The target is a bacterial protein containing a YgjP-like metallopeptidase domain. Its site brings together two largely helical stretches, one from Tyr10 to Lys34 and the other from Cys140 to Leu155, mixing leucines and aromatic rings with polar and charged side chains.

The target sequence is: MPTLKYLPHYPPALVQQAQALFDSGELGALLRSKYPDGHDVQTDKALYQFVSALKQRHLKNAPLPAKVLYDNQQHPLKGTLGTNTTISRVQGGRLKSKSEIRIASLFRELPLPFLQMIVVHELAHLKVRDHDKAFYQLCCHMQPDYHQLEFDLRLWLNWREQRRN

The starting design, a 67-residue minibinder, is: MSPEEILKKFKEMGGFFIEVVPEYFEDEKVKELKKKFQEEIKKVKSIEEFDEATRKFHRKVVEALKE

This is the structural model for those sequences.
Amino acid sequence: MPTLKYLPHYPPALVQQAQALFDSGELGALLRSKYPDGHDVQTDKALYQFVSALKQRHLKNAPLPAKVLYDNQQHPLKGTLGTNTTISRVQGGRLKSKSEIRIASLFRELPLPFLQMIVVHELAHLKVRDHDKAFYQLCCHMQPDYHQLEFDLRLWLNWREQRRN
Amino acid sequence: MSPEEILKKFKEMGGFFIEVVPEYFEDEKVKELKKKFQEEIKKVKSIEEFDEATRKFHRKVVEALKE
Repeated sequence: MPTLKYLPHYPPALVQQAQALFDSGELGALLRSKYPDGHDVQTDKALYQFVSALKQRHLKNAPLPAKVLYDNQQHPLKGTLGTNTTISRVQGGRLKSKSEIRIASLFRELPLPFLQMIVVHELAHLKVRDHDKAFYQLCCHMQPDYHQLEFDLRLWLNWREQRRN
Repeated sequence: MSPEEILKKFKEMGGFFIEVVPEYFEDEKVKELKKKFQEEIKKVKSIEEFDEATRKFHRKVVEALKE
């Protein structure tokens, strides 16, 4: 039986429960029940508007990224969910007028809560560089169920890969 | 899976949702909220009621950590 991927640093008991759902074939039905709907945020323009609205609602003092776009070359979990590979995070500073957020284009196909979760993650990086307590408190401020969404996304990707194979 | 089978599985996984709350949430208020959540989900009769209980739980955890 294939072992679930993408679950680093979760408690072993939780991983074992998730593995059992994956092995039983029930995972997809449960995920679709929780996340039945897609979204209309389908273009780079729509994504920019979506990101801008969330930023203005929760992070008024942070600068708006110069560029926001979907990226076909980016994996949803490249490096980790906690790393945006396209934002300049050099030396603890950011290029104020040159910053950009790139979202893996797969998120067009995923339920809206997962898109919102990854946008929240990247917006939190405008204020907090490292994935520490302050970072996740900011994510949860913007999206209270952030940690549940991250976990469910990681399961969704395993289920999606199983279907493609 | 029928809606009834899905709800049964969500109730069985009640700890599943609670376990994704990070360790820095190890606060006495959060422990109390986890216990209340576990009792509430025993009584829910639909997936909609389960989802509402879950949303309420997450919101209360965030509020408790602000204090």

All structures here are computed, and every gain, loss or tie is an estimate rather than a measurement. Each replacement is made in the binder, and each mutant is compared with the baseline, meaning the best design so far.

The first mutant combines Phe17→Ile, Pro22→Gly, Phe25→Arg and His58→Tyr. At the start, Phe17 lies against target Lys34 and Gln148, Pro22 against target His147, Phe25 against target Cys140 and His147, and His58 against target Pro144 and Asp145. The combination comes out behind in the prediction. Tyr58 adds a hydrogen bond to target Gln148, but Ile17 keeps only that glutamine, Gly22 loses contact, and Arg25 turns to target Pro11. The lost packing around the target's His147 may outweigh the new bond.

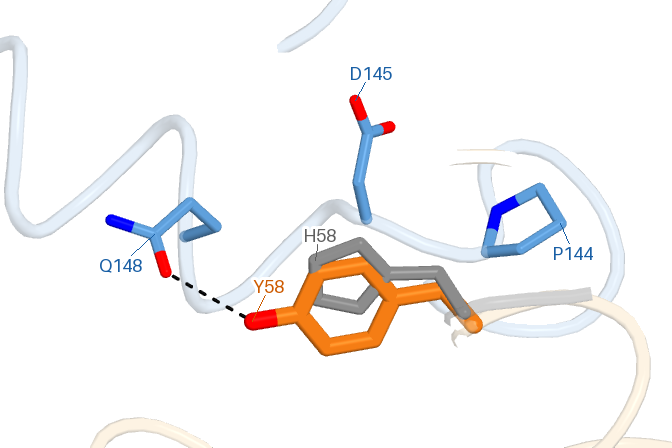
His58→Tyr beside target Pro144, Asp145 and Gln148, with the old side chain gray, the new one orange and target residues blue. In every panel, a dashed line is a polar contact in that particular model; some don't hold up in repeat predictions, and the text doesn't count them.

Next come Ile6→Trp, Lys9→His, Phe10→Leu and Phe25→Leu. Ile6, Lys9 and Phe10 all touch target Leu30, Lys9 also forms a salt bridge with target Glu26, and Phe25 meets target Cys140 and His147. This mutant is a far poorer predicted binder. It cannot be placed reliably on the target, so there are no new contacts to read. A bulky tryptophan and the loss of lysine's charge are plausible causes, but neither is tested alone.

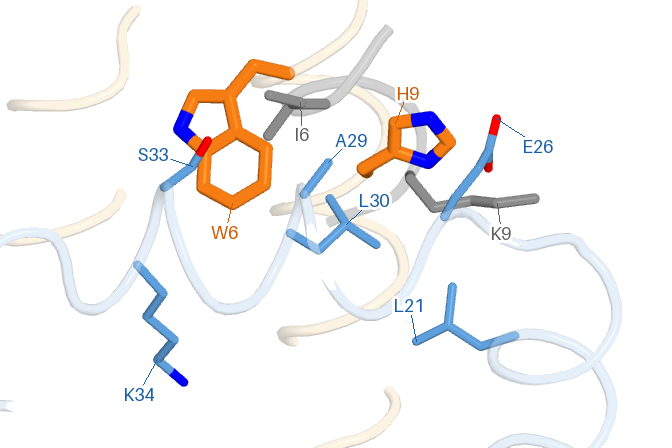
Ile6→Trp and Lys9→His with target Leu21, Glu26, Leu30 and Ser33.

Val21→Tyr changes a loop residue that has no lasting contact with the target. It is predicted to improve binding and becomes the baseline. Tyr21 rests on target His147, while the binder's Tyr24 lets go of target Tyr136. The longer aromatic side chain probably reaches a ring that valine could not, and here the gain belongs to a single replacement.

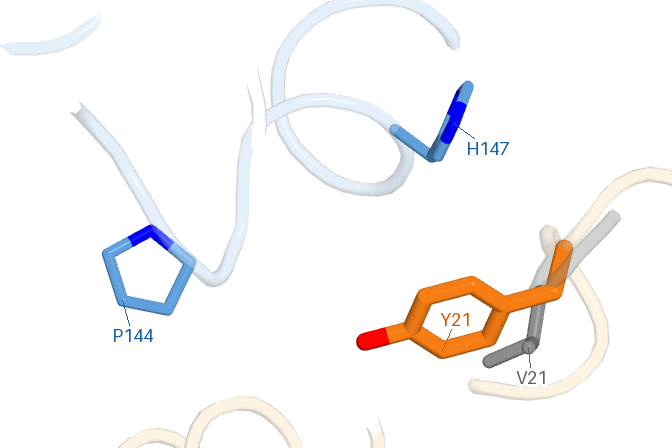
Val21→Tyr near target Pro144 and His147.

Lys9→Arg, Glu19→His, Tyr24→His and Ile47→Asn are tried together. Lys9 pairs with target Glu26 and touches target Leu30, Tyr24 leans on target Lys133, and Glu19 and Ile47 only graze target Leu14 and Ser33, respectively. The set is expected to hurt. Arg9 keeps the salt bridge but leaves the leucine, and His24 and Asn47 make no stable contact. His19 settles among target Tyr10, Leu14, His147 and Phe151, with a backbone hydrogen bond to target Gln148. A richer set of contacts at one position evidently does not guarantee a better design.

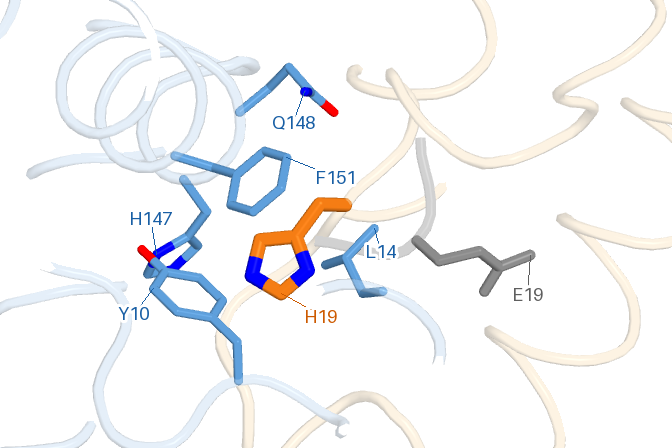
Glu19→His among target Tyr10, Leu14, His147, Gln148 and Phe151.

Pro22→Gly is now made alone, at a loop position that does not consistently touch the target in this baseline. It ranks far worse. Gly22 makes no contact either, and the binder's Phe17 picks up target Asp152, which hardly explains so large a drop. Glycine may leave the loop too flexible to hold its neighbors in place.

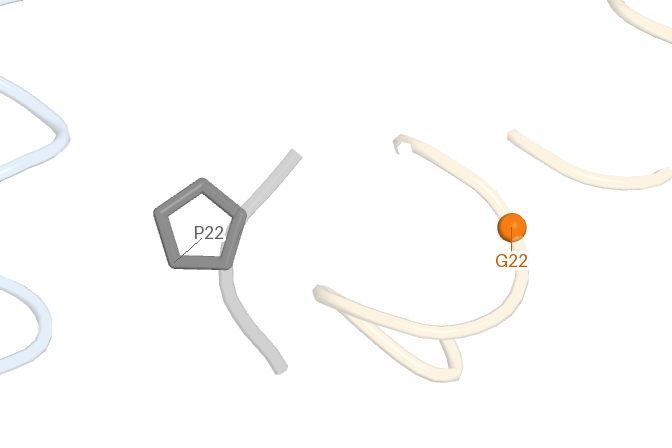
Pro22→Gly, with the old binder laid onto the new pose and no target residue close enough to draw.

The following mutant pairs Phe10→Leu with Asp51→Asn. Phe10 sits on target Leu30, and Asp51 just brushes target Lys34. The pair comes out ahead in the prediction and is carried forward. Leu10 spans target Leu30 and Lys34, and Asn51 hydrogen-bonds to the backbone of target Ser33. Leucine may fit well against the lysine's hydrocarbon stem, and asparagine can donate a hydrogen bond where aspartate normally cannot. Their separate shares are unknown.

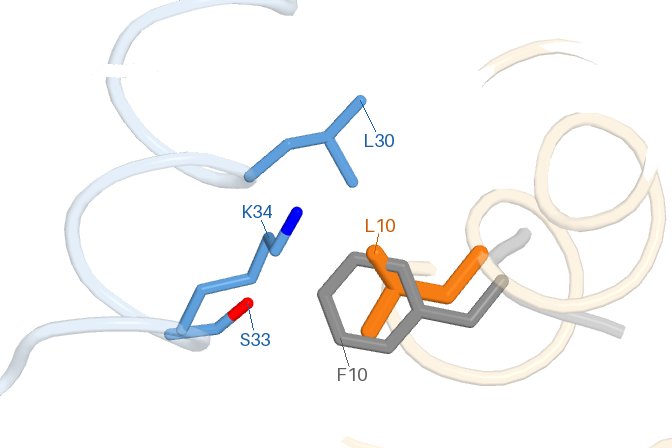
Phe10→Leu beside target Leu30, Ser33 and Lys34.

Then come Phe17→Ile, Pro22→Tyr, Tyr24→Trp and Val62→Met. By now Phe17 nestles among target Leu14, Gln17, Ala18, Leu21 and Phe151. Pro22 touches target His147, Tyr24 target Lys133, and Val62 target Cys140 and Pro144. These changes are predicted to impair binding. The binder shifts, Ile17 only skims target Leu14 and Gln148, and Tyr22 and Trp24 find no steady partner, though Met62 keeps valine's contacts. Isoleucine may be too small for the hydrophobic surface that the ring covered.

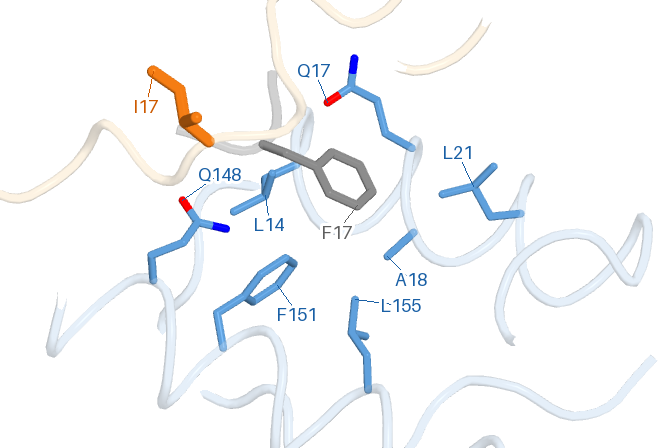
Phe17→Ile with target Leu14, Gln17, Ala18, Leu21, Gln148 and Phe151.

Another mutant carries Met13→Leu, Phe16→Val, Val20→Thr and Ile47→Val. Met13 and Phe16 both touch target Gln17, Val20 contacts target His147, Gln148 and Phe151, and Ile47 meets target Ser33. It is a better predicted binder, so all four replacements enter the baseline. The pose moves, with Leu13 reaching target Gln17, Leu21 and Phe151, Val16 lying on target Ala13 and Leu14, and Thr20 on target Pro11. Val47 stays on the serine, and the binder's Phe17 gains target His147 while leaving target Gln17 and Ala18. Compact side chains may let the first helix seat more snugly, though no one replacement can take the credit.

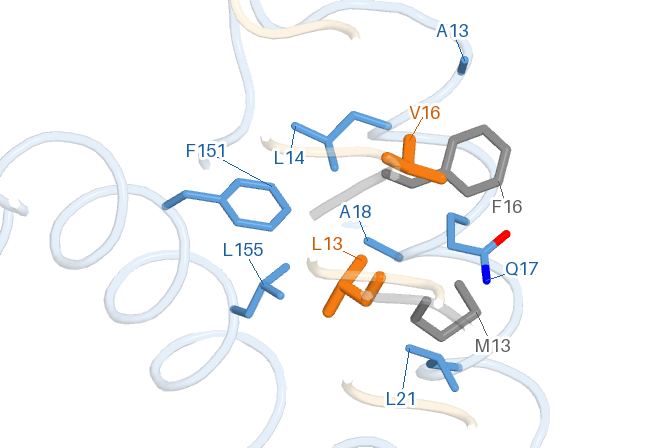
Met13→Leu and Phe16→Val against target Ala13, Leu14, Gln17, Leu21 and Phe151.

His58→Phe alters a third-helix residue that lies on target Pro144, Asp145 and Gln148 and hydrogen-bonds to that glutamine. The predicted ranking barely moves, and His58 stays. Phe58 covers the same residues without the bond, suggesting that the ring's packing matters more than its polarity.

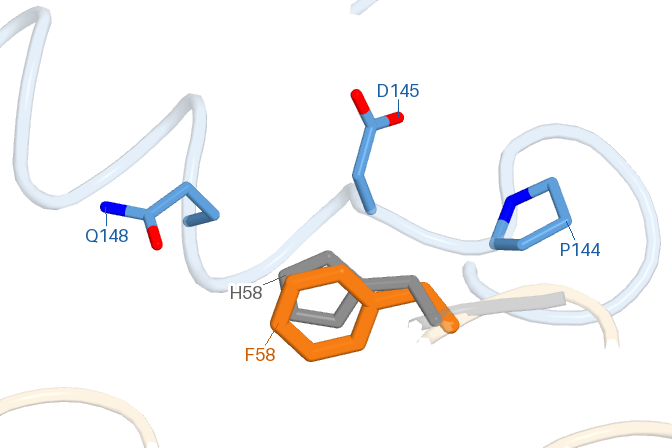
His58→Phe over target Pro144, Asp145 and Gln148.

Leu10→Glu, Phe50→Tyr, Asn51→Met and Val62→Tyr follow. Leu10 contacts target Leu30 and Lys34, Phe50 grazes that lysine, and Asn51 now bonds to its backbone. Val62 rests on target Cys140 and Pro144. The mutant comes out far behind in the prediction. In a shifted pose, Glu10 keeps leucine's partners, Tyr50 has none, Met51 trades the hydrogen bond for packing, and Tyr62 leaves target Pro144 for a bond to target His141. A charge pressed against the target's Leu30 is probably costly, as may be the lost backbone bond.

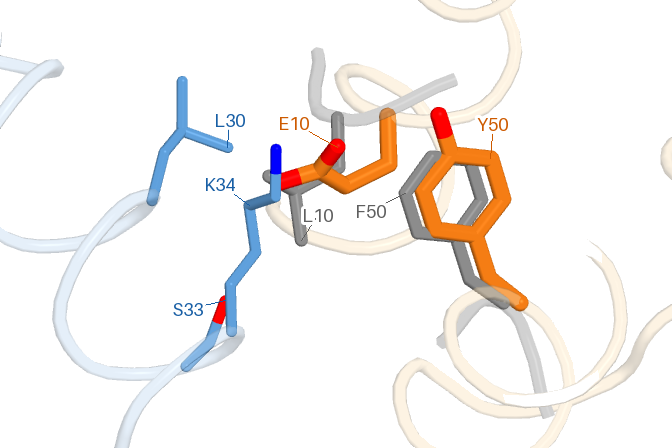
Leu10→Glu and Phe50→Tyr near target Leu30, Ser33 and Lys34.

Pro3→Ala and Lys66→Ser change residues near the binder's ends, both clear of the target. They make no real difference to predicted binding and are not kept. The new side chains also stay clear. The bond from binder His58 to target Gln148 disappears, again at little apparent cost.

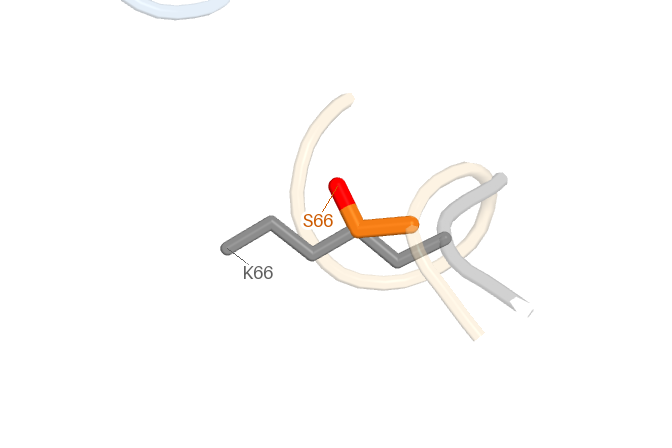
Lys66→Ser, with no target residue near enough to show.

The next set is Leu10→Val, Phe17→Ile, Glu23→Gln and Asn51→His. Leu10 and Asn51 engage the target around Lys34, Phe17 lies on target Leu14, His147, Gln148 and Phe151, and Glu23 also touches that histidine. Together they are expected to hurt badly. Val10 scarcely reaches target Leu30 and Ser33, Ile17 and Gln23 both lose target His147, and His51 touches the lysine without the backbone bond. Loosening both sides of the site at once probably explains the size of the loss.

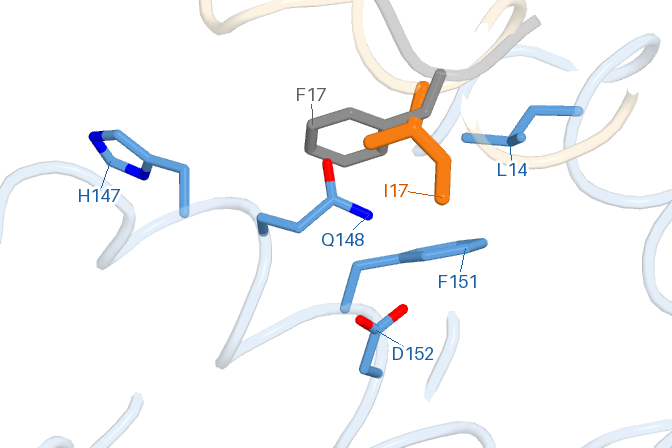
Phe17→Ile among target Leu14, His147, Gln148, Phe151 and Asp152.

Lys9→Leu is combined with Leu10→Tyr, Tyr24→Leu and Phe50→Gln. Lys9 pairs with target Glu26 and lies along target Leu21 and Leu30, and Leu10 spans target Leu30 and Lys34. Tyr24 and Phe50 make glancing contact with target His147 and Lys34, respectively. This mutant ranks worse. The binder slides, placing Leu9 on target Gln17, Ala20 and Leu21 and Tyr10 on target Leu21 and Leu30, while Leu24 and Gln50 sit free. The salt bridge may have helped keep the helix in register.

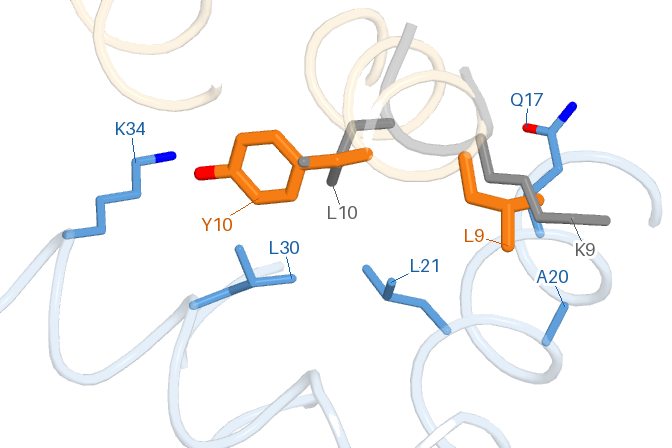
Lys9→Leu and Leu10→Tyr with target Gln17, Ala20, Leu21, Leu30 and Lys34, the old binder laid onto the new pose.

Ser2→Thr modifies a residue with no regular target contact. Predicted binding is essentially unchanged, and the baseline stands. Thr2 is also out of contact, and although the binder's Glu5 no longer sits near the like-charged target Glu26, no clear benefit follows.

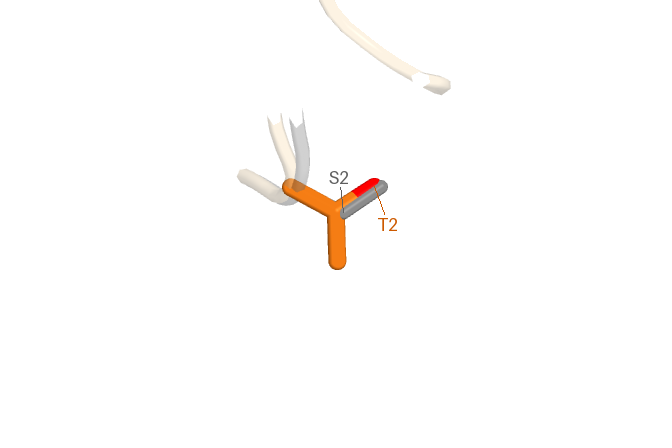
Ser2→Thr, with no target residue within drawing range.

Asp27→His changes a loop residue that likewise lies off the interface. It ranks level with the baseline and is set aside. His27 finds no partner, and the minor rearrangements around target Glu26 and Leu30 seem to balance out.

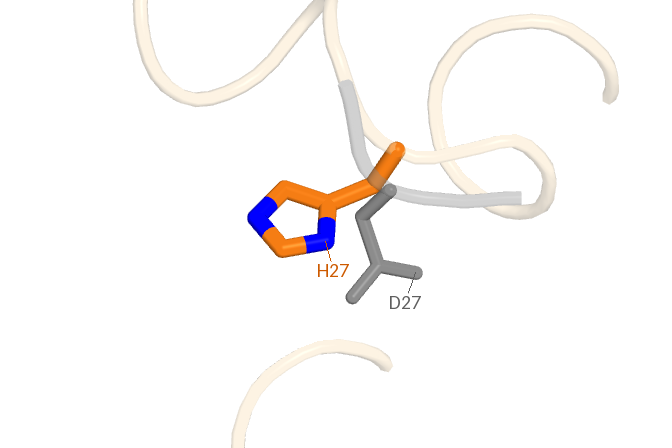
Asp27→His, with no target residue close enough to appear.

Pro22→Met replaces a proline that now touches target Pro11. The prediction is about even, so proline remains. Met22 loses that contact, while the binder's Tyr21 gains a hydrogen bond to target His147. Proline itself thus seems dispensable here, and the earlier drop may reflect glycine's unusual backbone freedom.

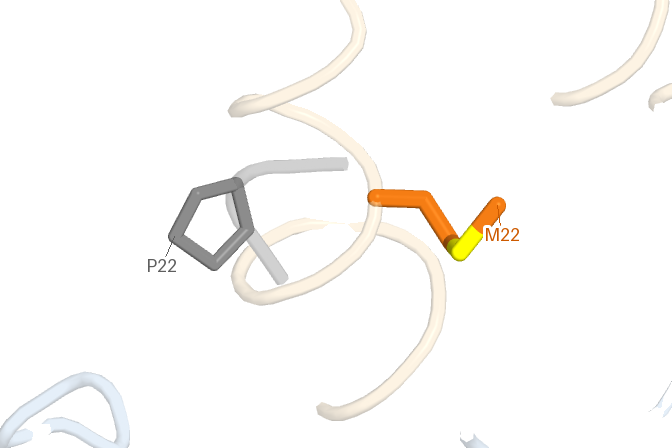
Pro22→Met, with the old binder laid onto the new pose and no target residue near enough to draw.

Leu10→Phe, Glu12→Val, Leu13→Ile and Glu23→Thr are made together. Leu10 touches target Leu30 and Lys34, Glu12 grazes target Gln17, Leu13 lies on target Gln17, Leu21 and Phe151, and Glu23 meets target His147. The result is a poorer predicted binder. Phe10, Val12 and Ile13 keep the old contacts, with Ile13 adding target Ala18, but Thr23 loses the histidine. Binder Val47 and Asn51 also release target Ser33 and Lys34, perhaps because the larger ring at position 10 crowds that edge.

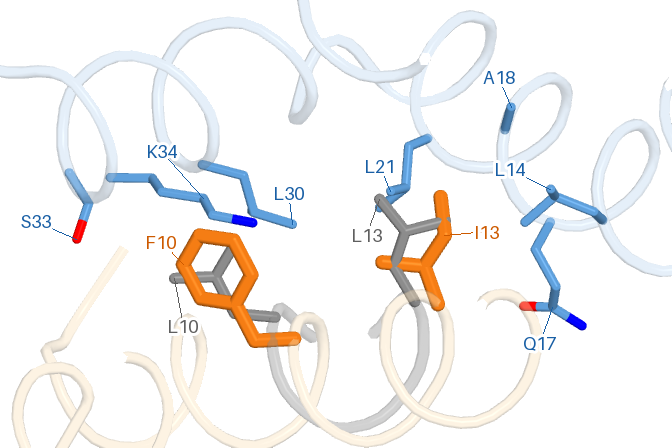
Leu13→Ile and Leu10→Phe near target Gln17, Ala18, Leu21, Leu30 and Lys34.

Val44→Thr accompanies His58→Phe in a further mutant. Val44 is away from the target, while His58 covers target Pro144, Asp145 and Gln148 and bonds to the glutamine. The pair is expected neither to help nor to hurt, and is not adopted. Thr44 makes no contact, and Phe58 again preserves the packing without the bond.

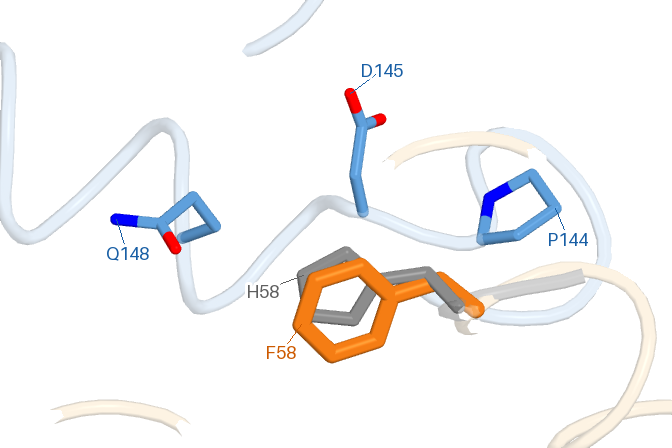
His58→Phe beside target Pro144, Asp145 and Gln148.

The best design overall carries Phe10→Leu, Met13→Leu, Phe16→Val, Val20→Thr, Val21→Tyr, Ile47→Val and Asp51→Asn. It ranks far better than the start, and its interface is predicted with confidence.

Its sequence is: MSPEEILKKLKELGGVFIETYPEYFEDEKVKELKKKFQEEIKKVKSVEEFNEATRKFHRKVVEALKE

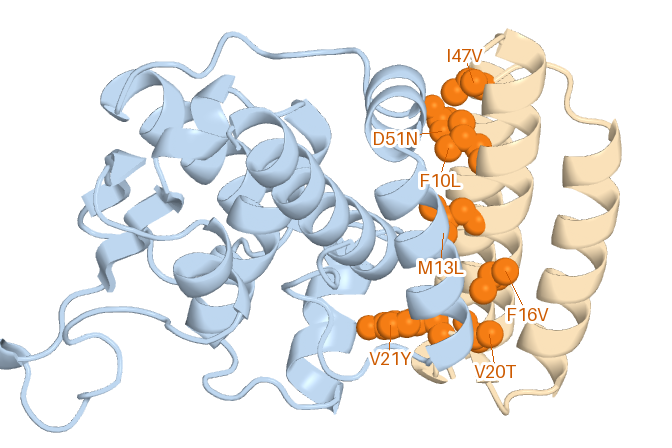
The final complex, with the target pale blue, the binder pale orange and side chains that differ from the start as orange spheres.

The predictions favor a binder whose first helix lays moderate-sized hydrophobic side chains across the target: Leu10 on target Leu30 and Lys34, Leu13 on target Leu21 and Phe151, and Val16 on target Ala13 and Leu14. Binder Phe17 and Tyr21 supply aromatic rings around target His147, with the tyrosine the only gain shown in isolation. At the edges, the favored design has Lys9 pairing with target Glu26, Thr20 on target Pro11 and Asn51 bonding to the backbone of target Lys34. Either histidine or phenylalanine serves at binder position 58, and Val62 covers target Cys140 and Pro144.

The clearest thing to avoid is glycine at binder position 22. Isoleucine at 17, loss of the positive charge at 9, and a charged, smaller or bulkier residue in place of Leu10 also go with poorer predicted binding, though only in combination with other replacements. The changes tried at binder positions 2, 3, 27, 44 and 66, all off the interface, make little predicted difference.